# Side-chain replacements in a minibinder against a putative pterin-4-alpha-carbinolamine dehydratase

A methionine on a helix near the target's N-terminus marked the site, its flexible, nonpolar side chain forming part of a hydrophobic patch bordered by charged residues. The target was a putative pterin-4-alpha-carbinolamine dehydratase from Alphaproteobacteria, and the binder was a helical protein of 78 residues. All structures and outcomes described here were computed, not measured.

Target sequence: MVEKIPADAWALMSSGLPAWKKLEGSDAIKRVIKFDNFNQAWGFMTRIALEAERINHHPEWLNIYGKVEVTLTTHECDGLSERDIILARFIDATVHEMTTNQEKEHA

Starting binder: SRHRLEALKRMFAAIKEARAAGELTDAEFFSELLRLAIELMAEIRRVKKAGDDEELYEELLELKEALRAYFQSKFKPQ

Folding the sequences together gives this model.
């Protein structure tokens, strides 16, 4: 059974997810990531898709060329759950890794 | 009451010690922190509603800030 995170506990937890924006009108969080090209965006989405399948929790997302919009929510509880935090953290780590590697390649 | 505050403090310390010792996976670590956050916020709501112990309320808010800062430090990319 998946439990919904209370709003005040979520507000506390969100201090560790500064790149994510809580949506108005729905209990969901969203991050927009812009990559230099489609290959980077696709690579990112592929890595996230594999982790999403491993933990059985999948994002709502939109990709246009280098842009990926990711929305996380847990339909089973009509809101945010622990699963959203876990996937958001993985996404943040993946973006960081890909951005750091890009900087090293240009050095 | 204060026994609940002290229990929350011990829980926080235990989570930090277990993580530092390598005893918690990432998922276990954040699950435990989430449970602590939920219990702490519930206690803050209860003490605020009662309105009869301002010192306890202030101590709970201090713990909330410590937990908030700790979350922030653990989510930052390197």
């Amino acid at each position: 059974m998946v439990e919904k995170i209370p709003a005040d506990a979520w507000a506390l937890m969100s201090s560790g997810l500064p790149a994510w924006k809580k949506l108005e009108g729905s209990d969901a969080i969203k991050r927009v990531i812009k990559f230099d090209n489609f290959n980077q965006a696709w690579g990112f989405m592929t890595r996230i898709a594999l982790e999403a399948e491993r933990i059985n929790h999948h994002p709502e997302w939109l990709n246009i060329y280098g842009k990926v919009e990711v929305t996380l929510t847990t339909h089973e509880c009509d809101g945010l759950s622990e699963r959203d935090i876990i996937l958001a953290r993985f996404i943040d780590a993946t973006v960081h890794e890909m951005t750091t590697n890009q900087e090293k390649e240009h050095a | 009451s204060r026994h609940r505050l002290e229990a929350l403090k011990r829980m926080f310390a235990a989570i930090k010690e277990a993580r530092a010792a390598g005893e918690l996976t990432d998922a276990e670590f954040f699950s435990e922190l989430l449970r602590l956050a939920i219990e702490l916020m519930a206690e803050i709501r209860r003490v605020k509603k009662a309105g009869d112990d301002e010192e306890l309320y202030e101590e709970l808010l201090e713990l909330k800030e410590a937990l908030r800062a700790y979350f922030q430090s653990k989510f930052k990319p390197q």

The binder's helix 2 laid L34 against target I5, M13 and E82, while its S31 hydrogen-bonded to target E82 and its R45 formed a salt bridge with target D8. From helix 3, F71 rested on target L12 and M13. Each candidate was compared with the parent, meaning the best design up to that point. Replacements always refer to binder residues.

## A37->L

The candidate carrying A37->L was far inferior by the score. In helix 2, alanine had only grazed target A9, L12 and M13, and with leucine the binder could not be placed reliably. The larger side chain may have lacked room, though there was no dependable structure to confirm this.

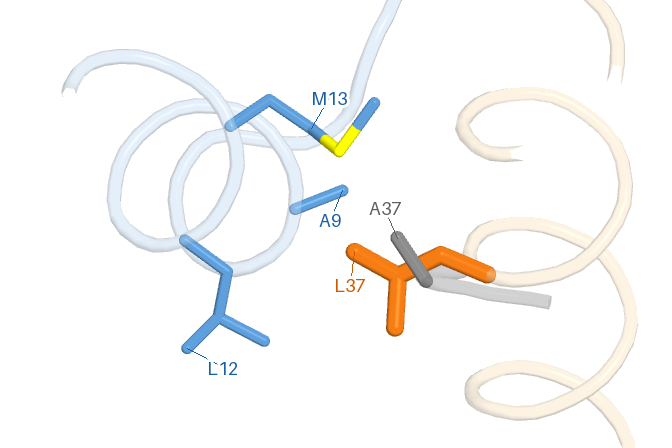
A37->L beside target A9, L12 and M13, with the old side chain gray, the new one orange and target residues blue. The close-ups each come from a single predicted structure, whose polar contacts are dashed; the description keeps to bonds found in a majority of the models.

## F71->I

F71->I was expected to enhance affinity greatly, and this candidate became the parent. Isoleucine kept the ring's contacts with target L12 and M13, and binder M41 now reached L12 too. A compact aliphatic side chain probably let the helices settle more closely onto the patch.

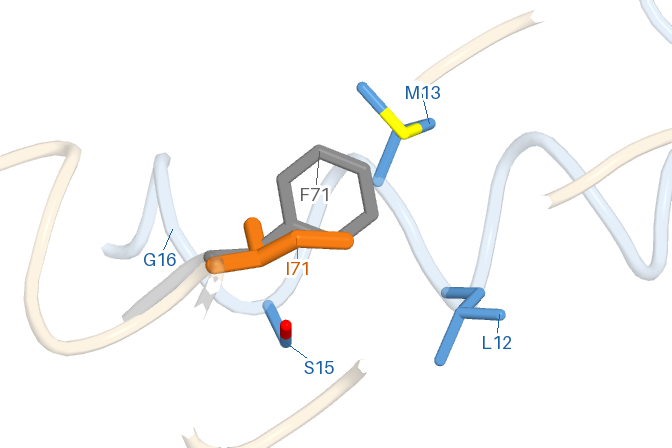
F71->I with target L12, M13, S15 and G16.

## L34->A and I71->M

Together, L34->A and I71->M left predicted affinity about the same and were not kept. Alanine retained target I5 but lost M13 and E82, while methionine retained M13 but lost L12. Binder S31 gave up its hydrogen bond to target E82. New contacts, including a backbone hydrogen bond between binder K74 and target R89, may have compensated.

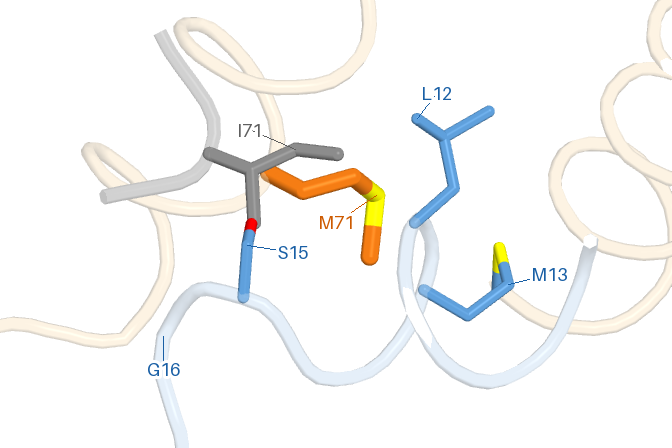
I71->M with target L12, M13, S15 and G16.

## R68->H

R68->H, in helix 3, was expected to reduce affinity. Histidine lay against target L12 as arginine had, but binder M41 lost its contact there. A short, rigid ring may have suited this surface less well than arginine's long, flexible chain.

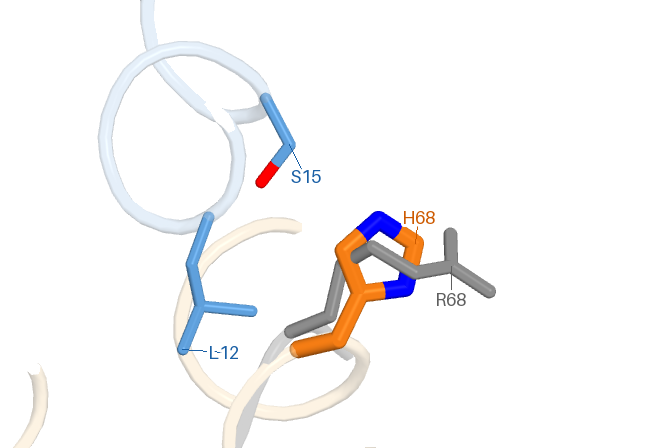
R68->H near target L12 and S15.

## M41->V

By the score, M41->V was about level with the parent, which stayed. Valine still touched target D8 and A9 from helix 2 but fell short of L12, as did binder L67 and I71. Methionine's full reach therefore seemed dispensable.

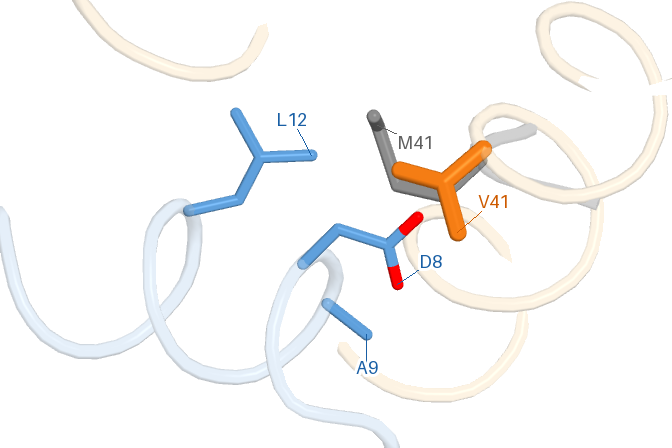
M41->V with target D8, A9 and L12.

## L34->Y and Q72->M

Combining L34->Y with Q72->M was expected to reduce affinity sharply. Tyrosine met the same target residues as leucine, I5, M13 and E82, and methionine kept glutamine's contact with target S15. Binder M41 slipped off target L12. These small differences did not explain so large a decline, and neither replacement was tested alone.

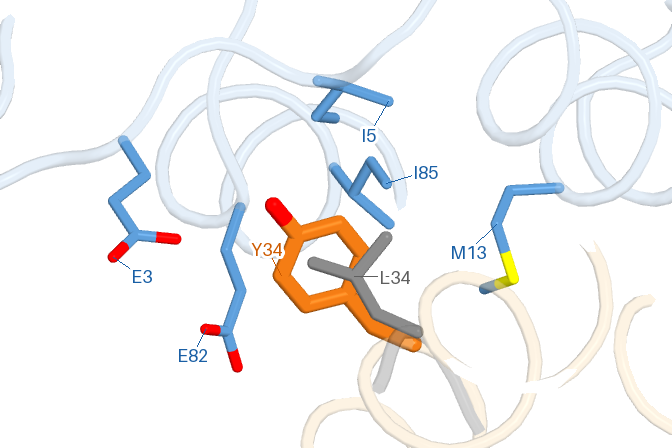
L34->Y among target E3, I5, M13, E82 and I85.

## L34->Y and M41->Y

The pairing of L34->Y and M41->Y was far inferior by the score. The original helix 2 residues had covered much of the patch, including target I5, A9, L12 and M13, whereas the tyrosines gave no trustworthy bound arrangement. Two bulky rings may have crowded this face of the helix.

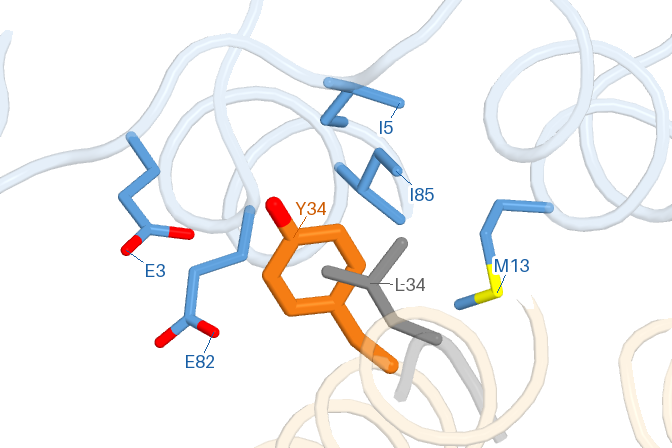
L34->Y with target E3, I5, M13, E82 and I85.

## R45->T

R45->T made little difference to expected affinity and was not carried forward. The salt bridge from helix 2 to target D8 gave way to a glancing contact, while binder F75 gained target I85. Exposed ion pairs compete with water, which may be why this one seemed expendable.

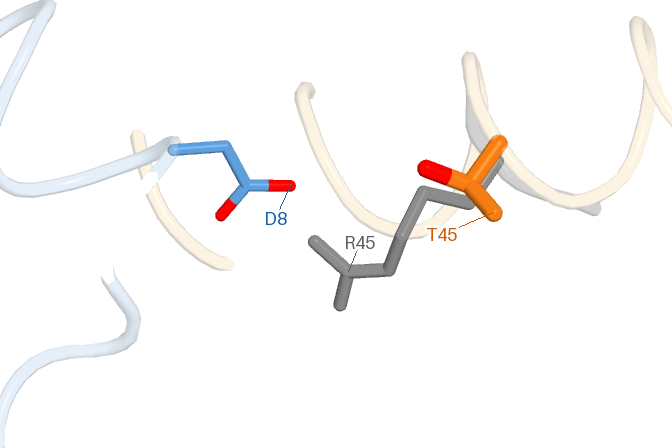
R45->T opposite target D8.

## M41->H

The score rated M41->H inferior to the parent. Histidine kept target D8 and L12 but lost A9, and binder A37 parted from target M13. Farther away, target R89 gained a salt bridge with binder D26 but also neared the like-charged binder R19. Since valine had been tolerated, histidine's polarity or ring shape was a plausible cause.

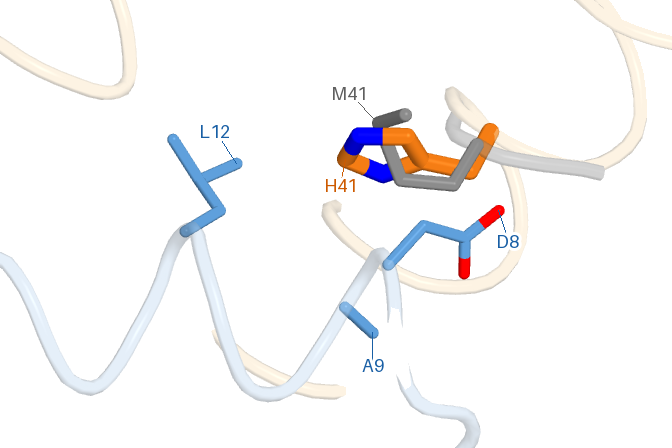
M41->H with target D8, A9 and L12.

## I71->T

With I71->T, affinity was expected to fall. Threonine stayed on target M13 but no longer reached L12. Both side chains branch at the beta carbon, so the likely costs were the loss of nonpolar surface and the placing of a hydroxyl against a hydrophobic patch.

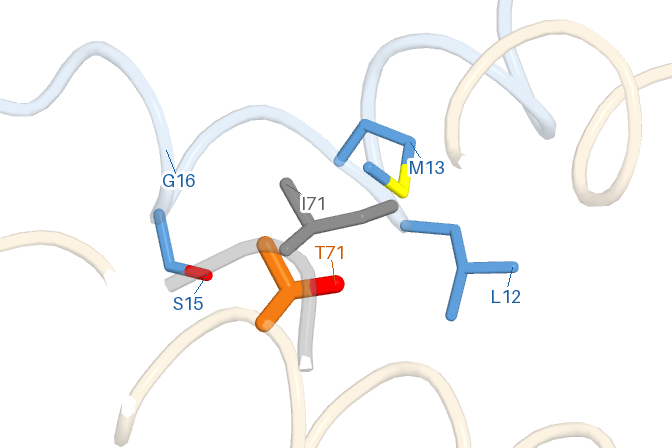
I71->T beside target L12, M13, S15 and G16.

## S31->Y and R68->S

The candidate with S31->Y and R68->S was far inferior by the score. Tyrosine merely brushed target E82, to which serine had hydrogen-bonded. At binder position 68, packing against target L12 dwindled to faint contact with L12 and S15. Both helices thus lost an interaction, and their shares of the decline could not be separated.

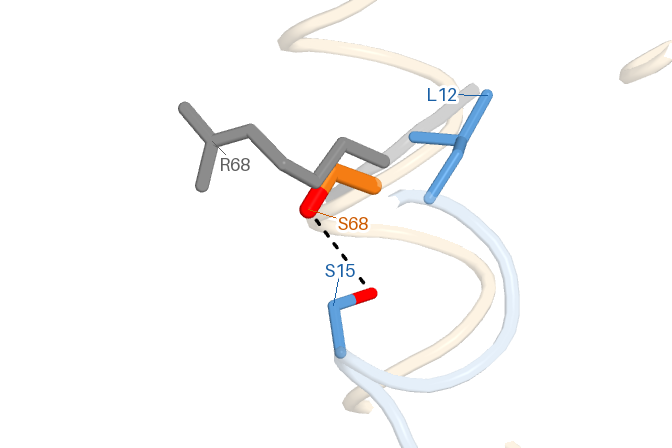
R68->S near target L12 and S15.

## A27->E and K74->A

A27->E with K74->A was expected to enhance affinity, and both passed into the new parent. In helix 2, A27 had hardly reached target E82. Glutamate formed a salt bridge with target R54 and lay against I86, despite approaching the like-charged E51. In helix 3, alanine gave up lysine's marginal contact with target R89. Binder L34 also gained target I85. The new ion pair offered a plausible explanation, but neither replacement was isolated.

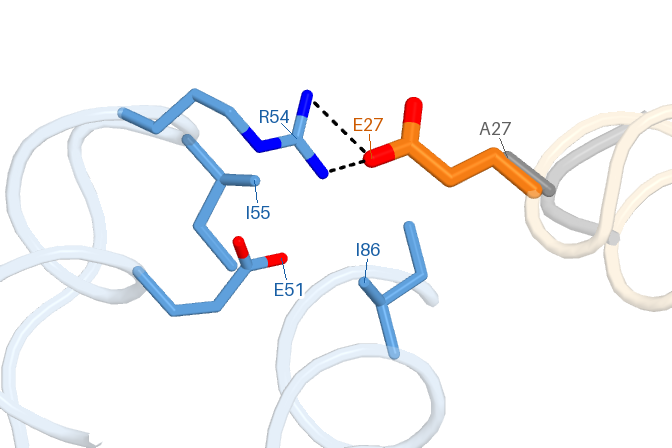
A27->E with target E51, R54, I55 and I86.

## S31->H and M41->K

S31->H plus M41->K was inferior to the new parent by the score. Histidine preserved the hydrogen bond to target E82, and lysine touched target D8 as methionine had, without forming a salt bridge. Binder A37 lost target M13, and contact with target I85 passed from binder L34 to F30. Either extra bulk at 31 or a charge beside the nonpolar patch could have been responsible.

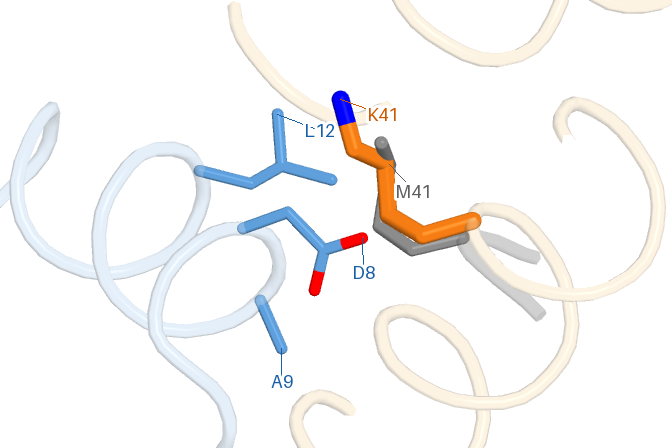
M41->K with target D8, A9 and L12.

## A37->V

Predicted affinity was essentially unchanged by A37->V, so alanine stayed. Valine extended the contact from target M13 to A9 and L12, but the backbone hydrogen bond between binder R68 and target S15 disappeared. Given the result for leucine on an earlier parent, the space apparently accepted only modest growth.

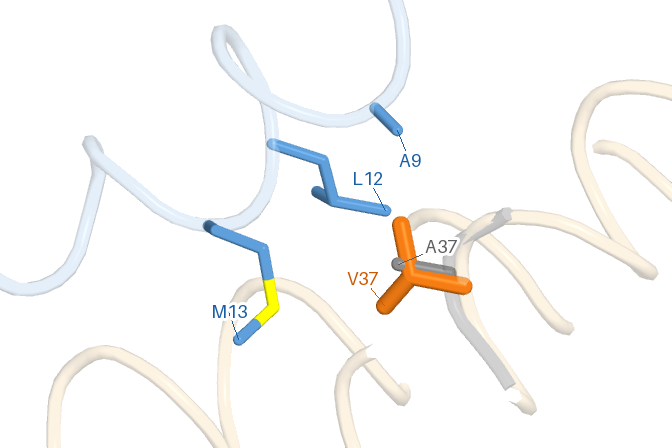
A37->V facing target A9, L12 and M13.

## L34->W

L34->W was expected to reduce affinity. Tryptophan kept target I5, M13, E82 and I85 and added S81, while binder R68 lost its backbone hydrogen bond to target S15. The large ring may have disturbed the fit elsewhere, consistent with both candidates that placed tyrosine here.

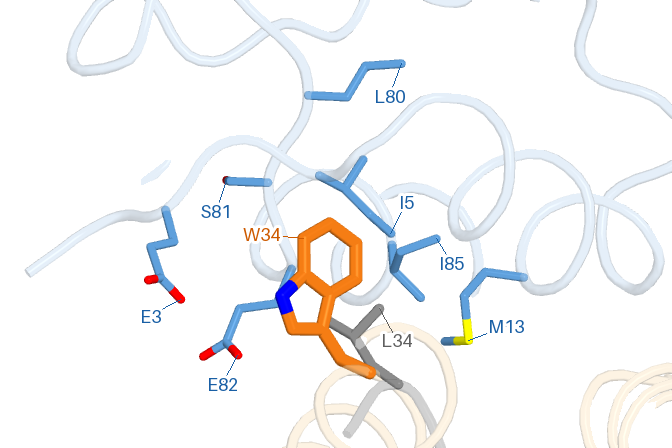
L34->W among target E3, I5, M13, L80, S81, E82 and I85.

## E27->I and R45->H

By the score, E27->I with R45->H was inferior. Isoleucine preserved packing on target I86 but could not pair with R54, and histidine replaced the salt bridge to target D8 with a hydrogen bond. Because R45->T had been neutral, losing the R54 pairing seemed the likelier cause, although histidine could have contributed.

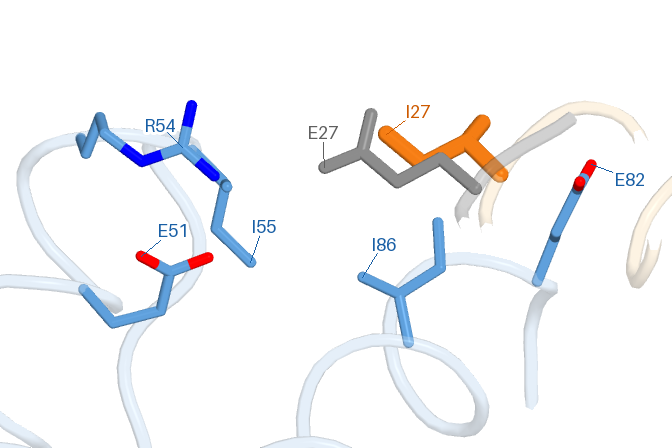
E27->I with target E51, R54, I55, E82 and I86.

## K9->A and K49->A

K9->A and K49->A gave a candidate comparable to the parent by the score, and neither was kept. These binder positions, in helices 1 and 2, made no lasting contact with the target as either lysine or alanine.

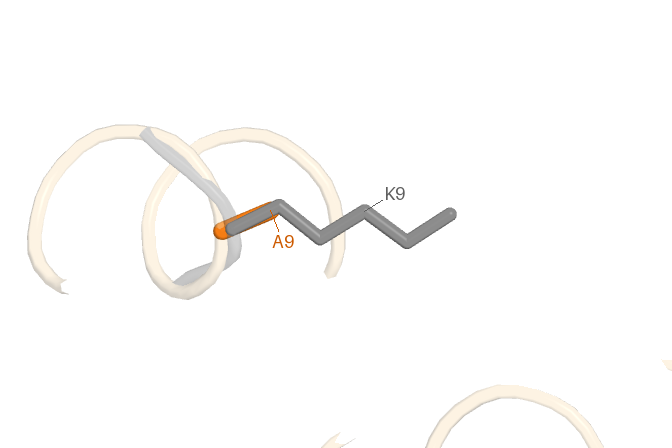
K9->A, with no target residue near enough to be drawn.

## F30->V

F30->V was superior by the score and became the parent. Phenylalanine had leaned from helix 2 onto target R89, whereas valine nestled against I85 and I86. Target R89 now formed a salt bridge with binder D26, though it also approached binder R19. Aliphatic packing and the new ion pair apparently outweighed the losses, which included backbone hydrogen bonds to target S15 and R89.

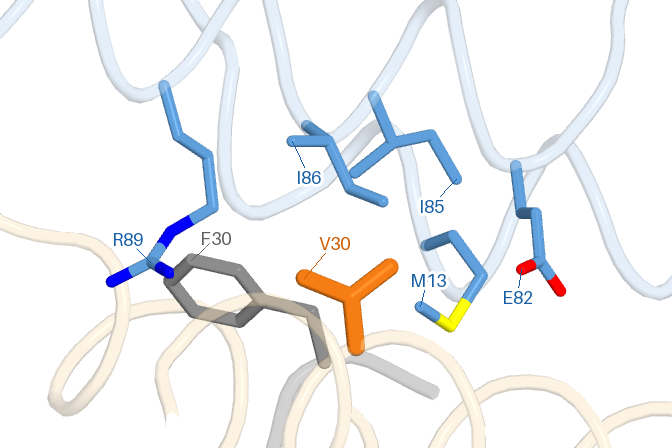
F30->V with target M13, E82, I85, I86 and R89.

## L34->T and Q72->S

L34->T with Q72->S left expected affinity about where it was, and the parent was retained. Threonine held target I5 and E82 but lost M13, and serine only skimmed target S15, where glutamine had packed. Binder R68 gained packing and a backbone hydrogen bond at S15, perhaps offsetting these losses.

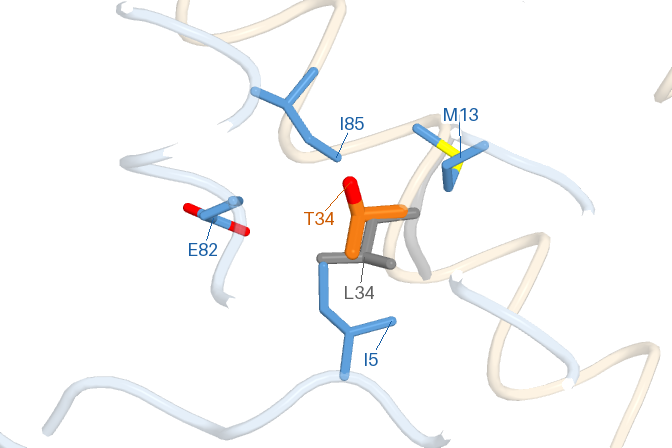
L34->T beside target I5, M13, E82 and I85.

## The final design and what the target favored

The best design carried F71->I, A27->E, K74->A and F30->V. It was far superior to the start by the score, and its interface was predicted with confidence.

Final binder: SRHRLEALKRMFAAIKEARAAGELTDEEFVSELLRLAIELMAEIRRVKKAGDDEELYEELLELKEALRAYIQSAFKPQ

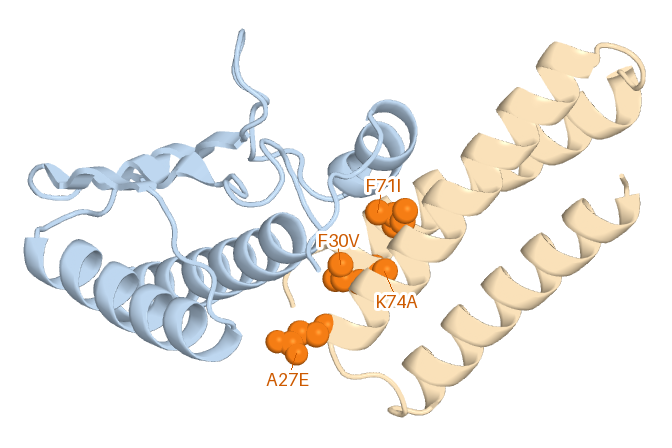
The whole final complex, with the target pale blue, the binder pale orange and side chains that differ from the start as orange spheres.

The predictions favored compact, branched hydrophobic side chains on the target's nonpolar surface: isoleucine at binder position 71 against target M13, and valine at 30 against target I85 and I86. Each was superior to phenylalanine. Binder F75, which was never varied, spanned the surface from target M13 to R89.

Around this core, the favored design paired binder E27 with target R54 and binder D26 with target R89. It also kept binder S31 hydrogen-bonded to target E82 and the long chain of binder R68 on target L12. The salt bridge from binder R45 to target D8 appeared optional.

The predictions also favored keeping binder position 37 as small as alanine or valine, 34 no larger than leucine, and 41 nonpolar and free of rings. The choices to avoid were leucine at 37, aromatic side chains at 34 or 41, histidine at 68 and the polar threonine at 71.